Engineer: The target is an MpsC family protein from Bacillaceae, annotated as part of a sodium-translocating system.

Target sequence: MMFVLDERVGRECMPEDHVNLKLLESEVARISLLVEKVPDQIKLYPLSKTLYVIERKGILVPIEKSLIQKGFADELKMTKDELEKSHFHRNGKFEEVFQTSVKDIFIDWNFKEDKSYMVFILDNESSVILKTKG

Starting nanobody: QVQLVETGGGSVQAGDSLTLSCAASERIDSFLFIGWYRQVPGKEREPVAALLVRFNVANYADSVEGRFTISRDNAKNTMYLRMSSLKPEDTAVYYCAASRTSRFDSANAYWGQGTQVTVSS

This is the structural model for those sequences.
């Protein structure tokens, strides 16, 4: 939320906070490239003001695919969970994109389909207002 | 700044064995992957072997599987490539590499200067 203020009298008014989905997609692609590659597809699911799910498809690089094929998927997952969570928190600019605090990030993997799911839980305080400056 | 230095290259005959070494200026277990690449003049650098360091799990190019072995010695901060049953097709400049990610082609990967391996018929 923003404050709206609008203007006005008000407001700004107006409104509700509006996450720039284009910037979100761009930031997901950027941070993915730093560790693996730009995903072949990114799908955004803004489920609520505070809950966003992002599907990345086509994110595994050749060495990772080979390790999975050879039966080392669990070892790879343990390593990727540790690395990516640290990397996303340290180098991600998601609070700038969402314009609010990120309370939590969860990442889940479907290696068989070469997909990951990133779940962002946002702080709900940003939706209230605003900038009180008229 | 990580430095990697290869040694052990040279000229050998087909069928011989050779072991390459790569000394790192940092601990080997600080990297996600370590590996060896090779390059023939006029061609792109190609992967030969890689190790997922934490679990000591190796991956090899098809052309070298069964003949080459990647390993490391944490106490010496050194990785190795033991090459056996060498063929003339293995002639190349060999580079060691280390990365804190799954990528070896980014600014977060470190490379040695290369060592020549020549295998004669």
């Amino acid at each position: 939320m923003m404050f709206v203020l609008d203007e006005r009298v008000g407001r700004e008014c107006m409104p509700e906070d509006h996450v720039n989905l284009k910037l979100l997609e761009s930031e997901v692609a950027r941070i993915s490239l730093l560790v693996e590659k730009v995903p072949d597809q990114i799908k955004l699911y803004p489920l609520s003001k505070t809950l966003y799910v992002i599907e990345r498809k086509g994110i595994l690089v050749p060495i990772e695919k080979s390790l999975i094929q050879k039966g080392f998927a669990d070892e790879l997952k343990m390593t990727k969970d540790e690395l990516e969570k640290s990397h996303f928190h340290r180098n991600g600019k998601f609070e700038e994109v969402f314009q609010t605090s990120v309370k939590d990030i969860f990442i889940d993997w479907n290696f068989k389909e070469d997909k990951s799911y990133m779940v962002f839980i946002l702080d709900n305080e940003s939706s209230v207002i605003l900038k009180t400056k008229g | 700044q990580v430095q990697l230095v290869e040694t052990g290259g040279g000229s050998v005959q087909a069928g011989d064995s050779l072991t390459l070494s790569c000394a790192a200026s940092e601990r080997i277990d600080s990297f996600l992957f370590i590996g060896w690449y090779r390059q023939v003049p006029g061609k792109e650098r190609e992967p030969v072997a890689a190790l997922l360091v934490r679990f000591n799990v190796a991956n090899y190019a098809d052309s070298v599987e069964g003949r080459f072995t990647i390993s490391r010695d944490n106490a010496k901060n050194t990785m190795y490539l033991r090459m056996s049953s060498l063929k003339p097709e293995d002639t190349a400049v060999y580079y060691c590499a280390a990365s804190r990610t799954s990528r070896f082609d980014s600014a977060n990967a470190y490379w040695g200067q290369g060592t020549q391996v020549t295998v004669s018929s």

Where is the site?

Analyst: On a largely helical surface spanning target L33 to E36 and V61 to H87. The nanobody's CDR1 and CDR2 sit around target I63, L67 and E75, while CDR3 reaches V35 and E64. Numbering is sequential along each chain, not an antibody scheme. All structures and binding outcomes here are computational estimates, not measurements.

Engineer: After R54N/V57I in the nanobody, how well does it bind?

Analyst: Probably better than before. In CDR2, position 54 gives up its salt bridge to target E82, while the larger I57 keeps target F72 and adds E75. That extra packing may outweigh the loss. This becomes the parent sequence.

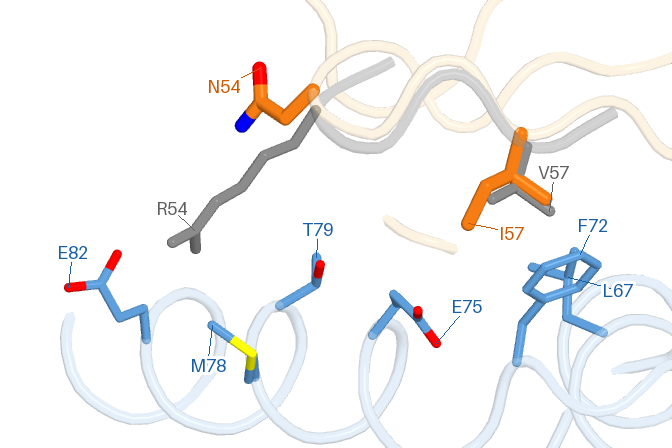
R54N/V57I near target F72, E75 and E82, with old side chains gray, new ones orange and target residues blue. Here and below, any dashes link polar atoms that lie close in one sampled model; a bond that most other predictions lack is treated as absent in the text.

Engineer: Is A50T/L52I a downgrade from that parent?

Analyst: Yes, a large predicted downgrade, with no reliable bound structure. In CDR2, A50 grazes target I63, and L52 grazes target L67 and T79. Branching close to the backbone may fit poorly here.

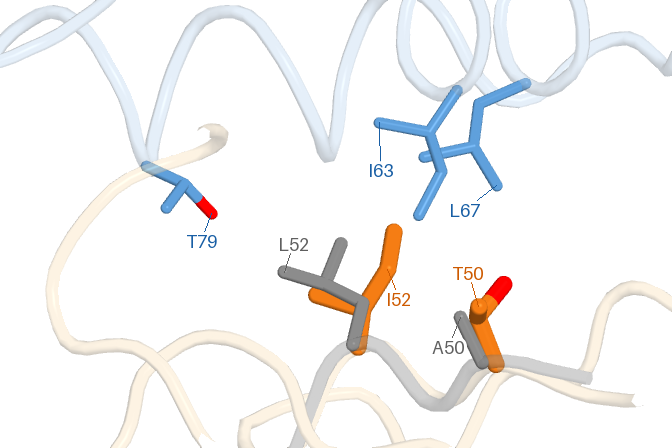
A50T/L52I beside target I63, L67 and T79.

Engineer: Does F33L/F55L improve binding?

Analyst: No, predicted binding is much worse, and the placement becomes uncertain. The parent's F33, in CDR1, rests against target I63 and L67, and its F55, in CDR2, against target E75 and M78. Leucine may not replace those broad aromatic faces.

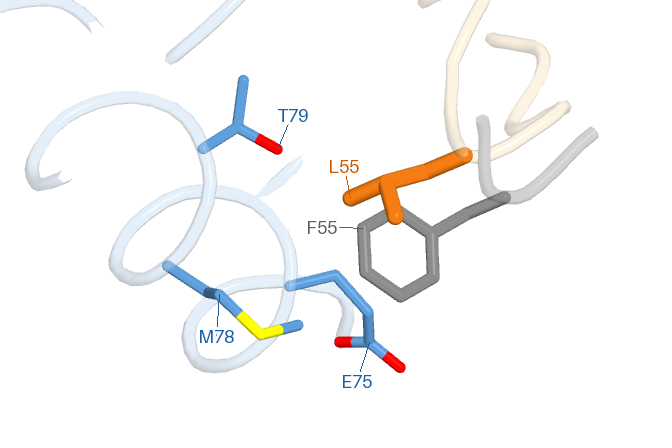
F55L beside target E75, M78 and T79.

Engineer: What does L32V/A109S do to binding?

Analyst: It strengthens predicted binding, giving a new parent. In CDR1, the smaller V32 trades firm contact with target T79 for light contact with T79 and L83. Binder L52 now settles against target T79, and binder T101 against L83, so trimming may let neighbours approach. CDR3 position 109 makes no lasting contact either way.

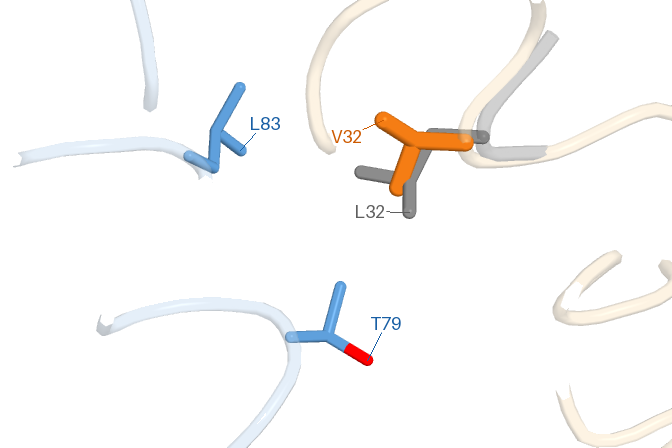
L32V beside target T79 and L83.

Engineer: How does the binder fare with S102D/N108P?

Analyst: Probably far less well, and no convincing complex emerges. In CDR3, S102 hydrogen-bonds to target E64, which aspartate would likely repel. N108 only brushes target L34 and H87, but proline could distort the loop.

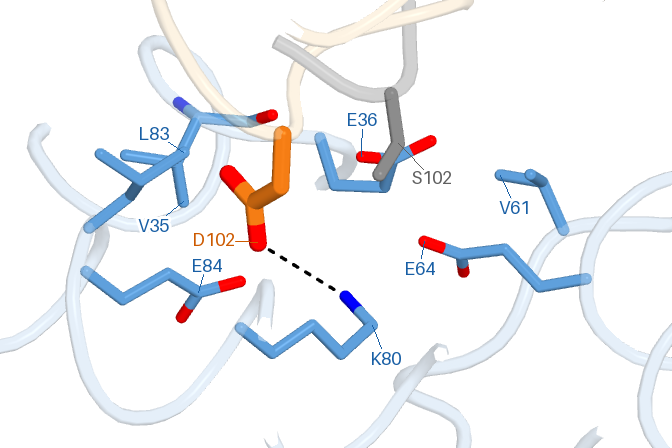
S102D among target V35, E36 and E64.

Engineer: Should F55D/I57L count as a downgrade?

Analyst: Yes, a steep one in the predictions, without a dependable pose. Aspartate replaces the ring lying against target E75 and M78, plausibly putting like charges together. Leucine also reshapes the side chain that meets target F72 and E75.

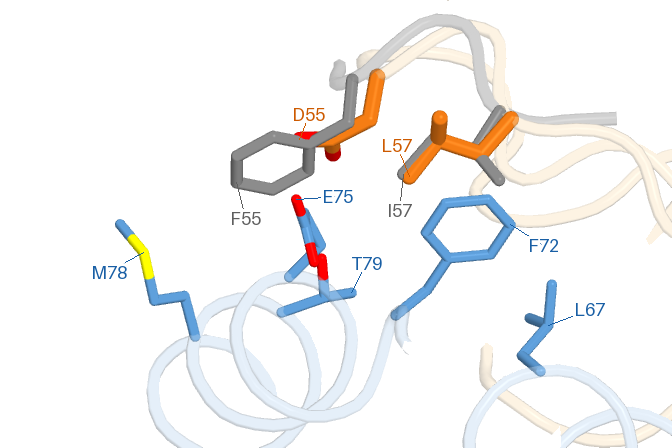
F55D/I57L near target F72, E75 and M78.

Engineer: Does F33I/A50W make it bind better?

Analyst: No, it is expected to bind worse. W50 spreads across target I63, S66 and L67, but I33 loses L67 and only skims I63. Binder R103 also loses its hydrogen bond to the target L33 backbone and its contact with V35. Added bulk here may disturb CDR3's seating.

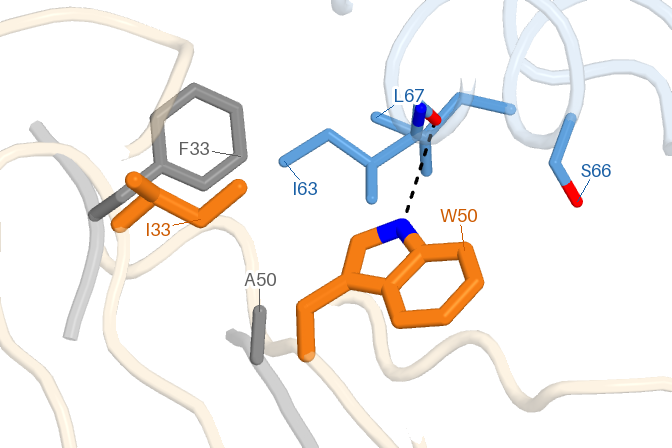
F33I/A50W beside target I63, S66 and L67.

Engineer: What is the effect of L52N/N59F?

Analyst: Predicted binding weakens greatly, and the pose is unresolved. In CDR2, phenylalanine cannot make N59's hydrogen bonds to target S66 and K70, while asparagine replaces the nonpolar leucine against target T79. Either could be responsible.

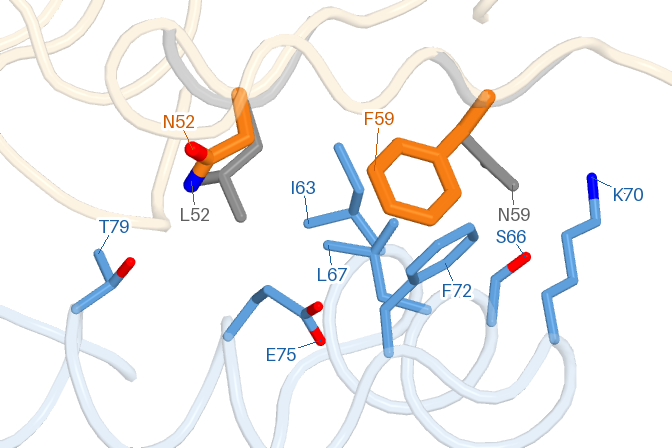
L52N/N59F laid onto the earlier design's pose, near target S66, K70 and T79.

Engineer: After V32A/R103M, how well does it bind?

Analyst: Probably much less well. A32 keeps the light contacts with target T79 and L83. In CDR3, M103 retains target E36 but shifts to K37 and V61, losing V35 and the hydrogen bond to the L33 backbone. Methionine cannot donate that bond, making it the likelier cause.

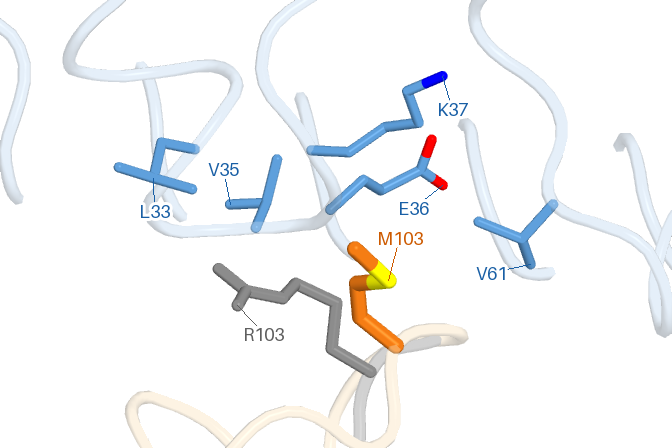
R103M among target L33, V35, E36, K37 and V61.

Engineer: Is F55W/S106G a step down?

Analyst: No, a predicted upgrade, and it becomes the parent. W55 still lies against target E75 and M78, and adds hydrogen bonds to the E75 backbone and T79. Tryptophan's larger ring with its NH donor seems suited to this partly polar patch. Binder V32 also meets target L83 more firmly. CDR3 position 106 has no stable contact before or after, though glycine could affect the loop.

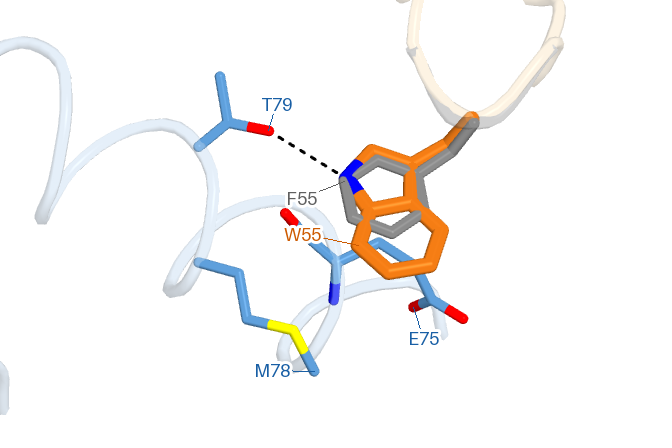
F55W beside target E75, M78 and T79.

Engineer: Does L52K/S102R improve binding?

Analyst: No, predicted binding drops sharply, with no trustworthy placement. L52 rests against target T79, while S102 bonds to target E64 and, backbone to backbone, to V35. Arginine might complement E64's charge, but long, charged side chains may not fit these spots.

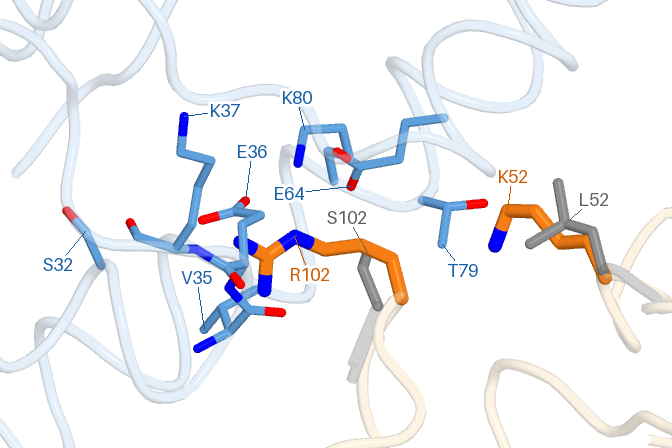
L52K/S102R laid onto the earlier design's pose, near target V35, E64 and T79.

Engineer: What does F33W/N59S do?

Analyst: It weakens predicted binding. W33 keeps target I63 and L67, but the shorter S59 bonds only to target S66, losing K70. Binder S102 also loses its packing against target E64. The missing K70 bond may matter, though tryptophan could share the blame.

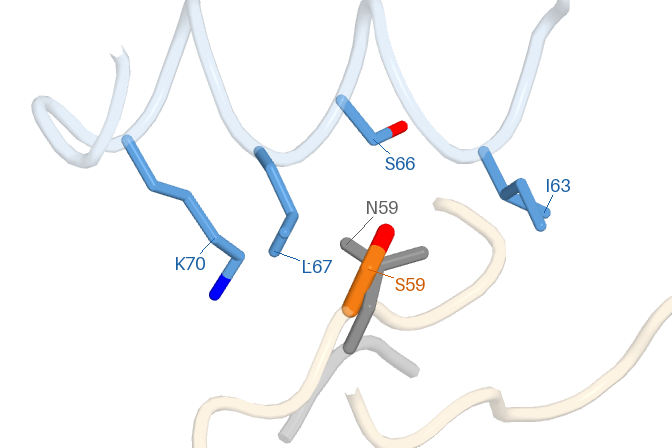
N59S beside target S66 and K70.

Engineer: How well does F33P/I57V bind?

Analyst: Probably far worse than the parent, and the model finds no settled pose. Proline removes the ring against target I63 and L67 and constrains CDR1. Valine shortens the side chain facing target F72 and E75, but the starting design accommodates it, so proline is the stronger suspect.

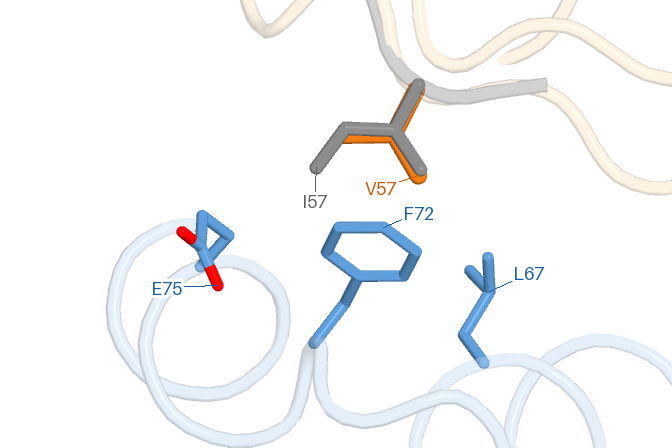
I57V laid onto the earlier design's pose, near target L67, F72 and E75.

Engineer: Would L52E/R100N be a downgrade?

Analyst: Yes, a large one by prediction. E52 contacts target L67 and hydrogen-bonds to T79, while CDR3 position 100 only grazes target L83 with either residue. The contacts don't explain the drop, though burying a charge beside L67 may be costly.

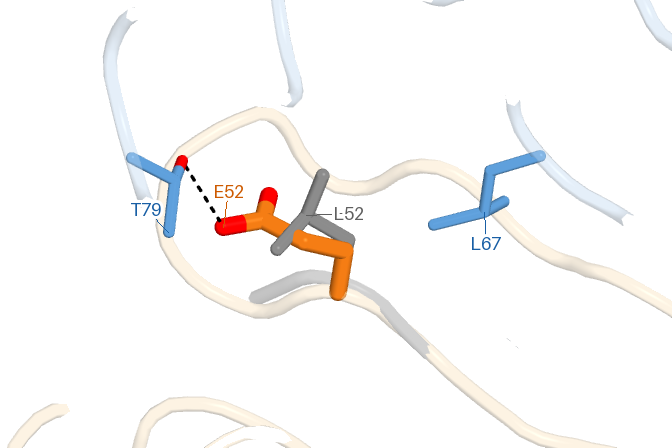
L52E beside target L67 and T79.

Engineer: Does N59S/R103Y bind better?

Analyst: No, the prediction is much worse. S59 gains contact with target L67 but again loses the K70 bond. Y103, like methionine, sits against target E36, K37 and V61, giving up V35 and L33 along with its backbone bond. The repeated pattern suggests arginine anchors CDR3.

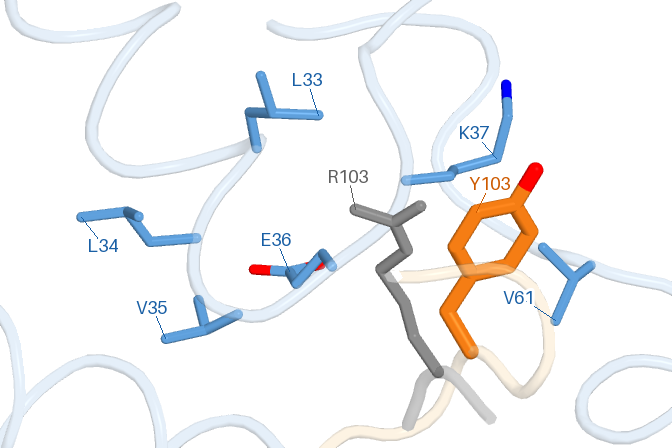
R103Y among target L33, V35, E36, K37 and V61.

Engineer: Which design comes out best, and what does this target want?

Analyst: The one carrying L32V/R54N/F55W/V57I/S106G/A109S, predicted to bind far better than the start, with a confidently modelled interface.

Final sequence: QVQLVETGGGSVQAGDSLTLSCAASERIDSFVFIGWYRQVPGKEREPVAALLVNWNIANYADSVEGRFTISRDNAKNTMYLRMSSLKPEDTAVYYCAASRTSRFDGANSYWGQGTQVTVSS

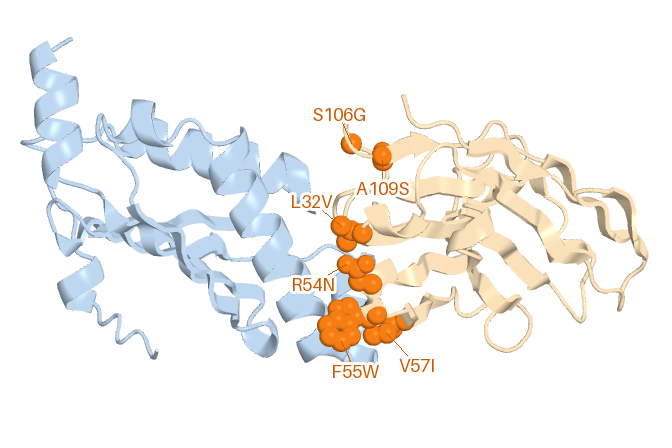
The final complex, with the target pale blue, the binder pale orange and side chains that differ from the start as orange spheres.

Analyst: Substitutions come in pairs, so individual preferences are inferred. The predictions favor a nonpolar centre on the binder: F33 and a small A50 against target I63, with F33 also covering L67, V32 against L83, L52 against T79, and I57 against F72. Position 55 suits a large aromatic, preferably tryptophan, at target E75, M78 and T79.

Around that centre, they favor well-placed polar groups: binder N59 bonding to target S66 and K70, framework E65 pairing with K70, a small S102 at E64, and R103 reaching the L33 backbone. The salt bridge to target E82 appears dispensable. They disfavor losing the rings at 33 or 55, polar or charged residues at 52, charge at 102, shortening N59, and replacing R103.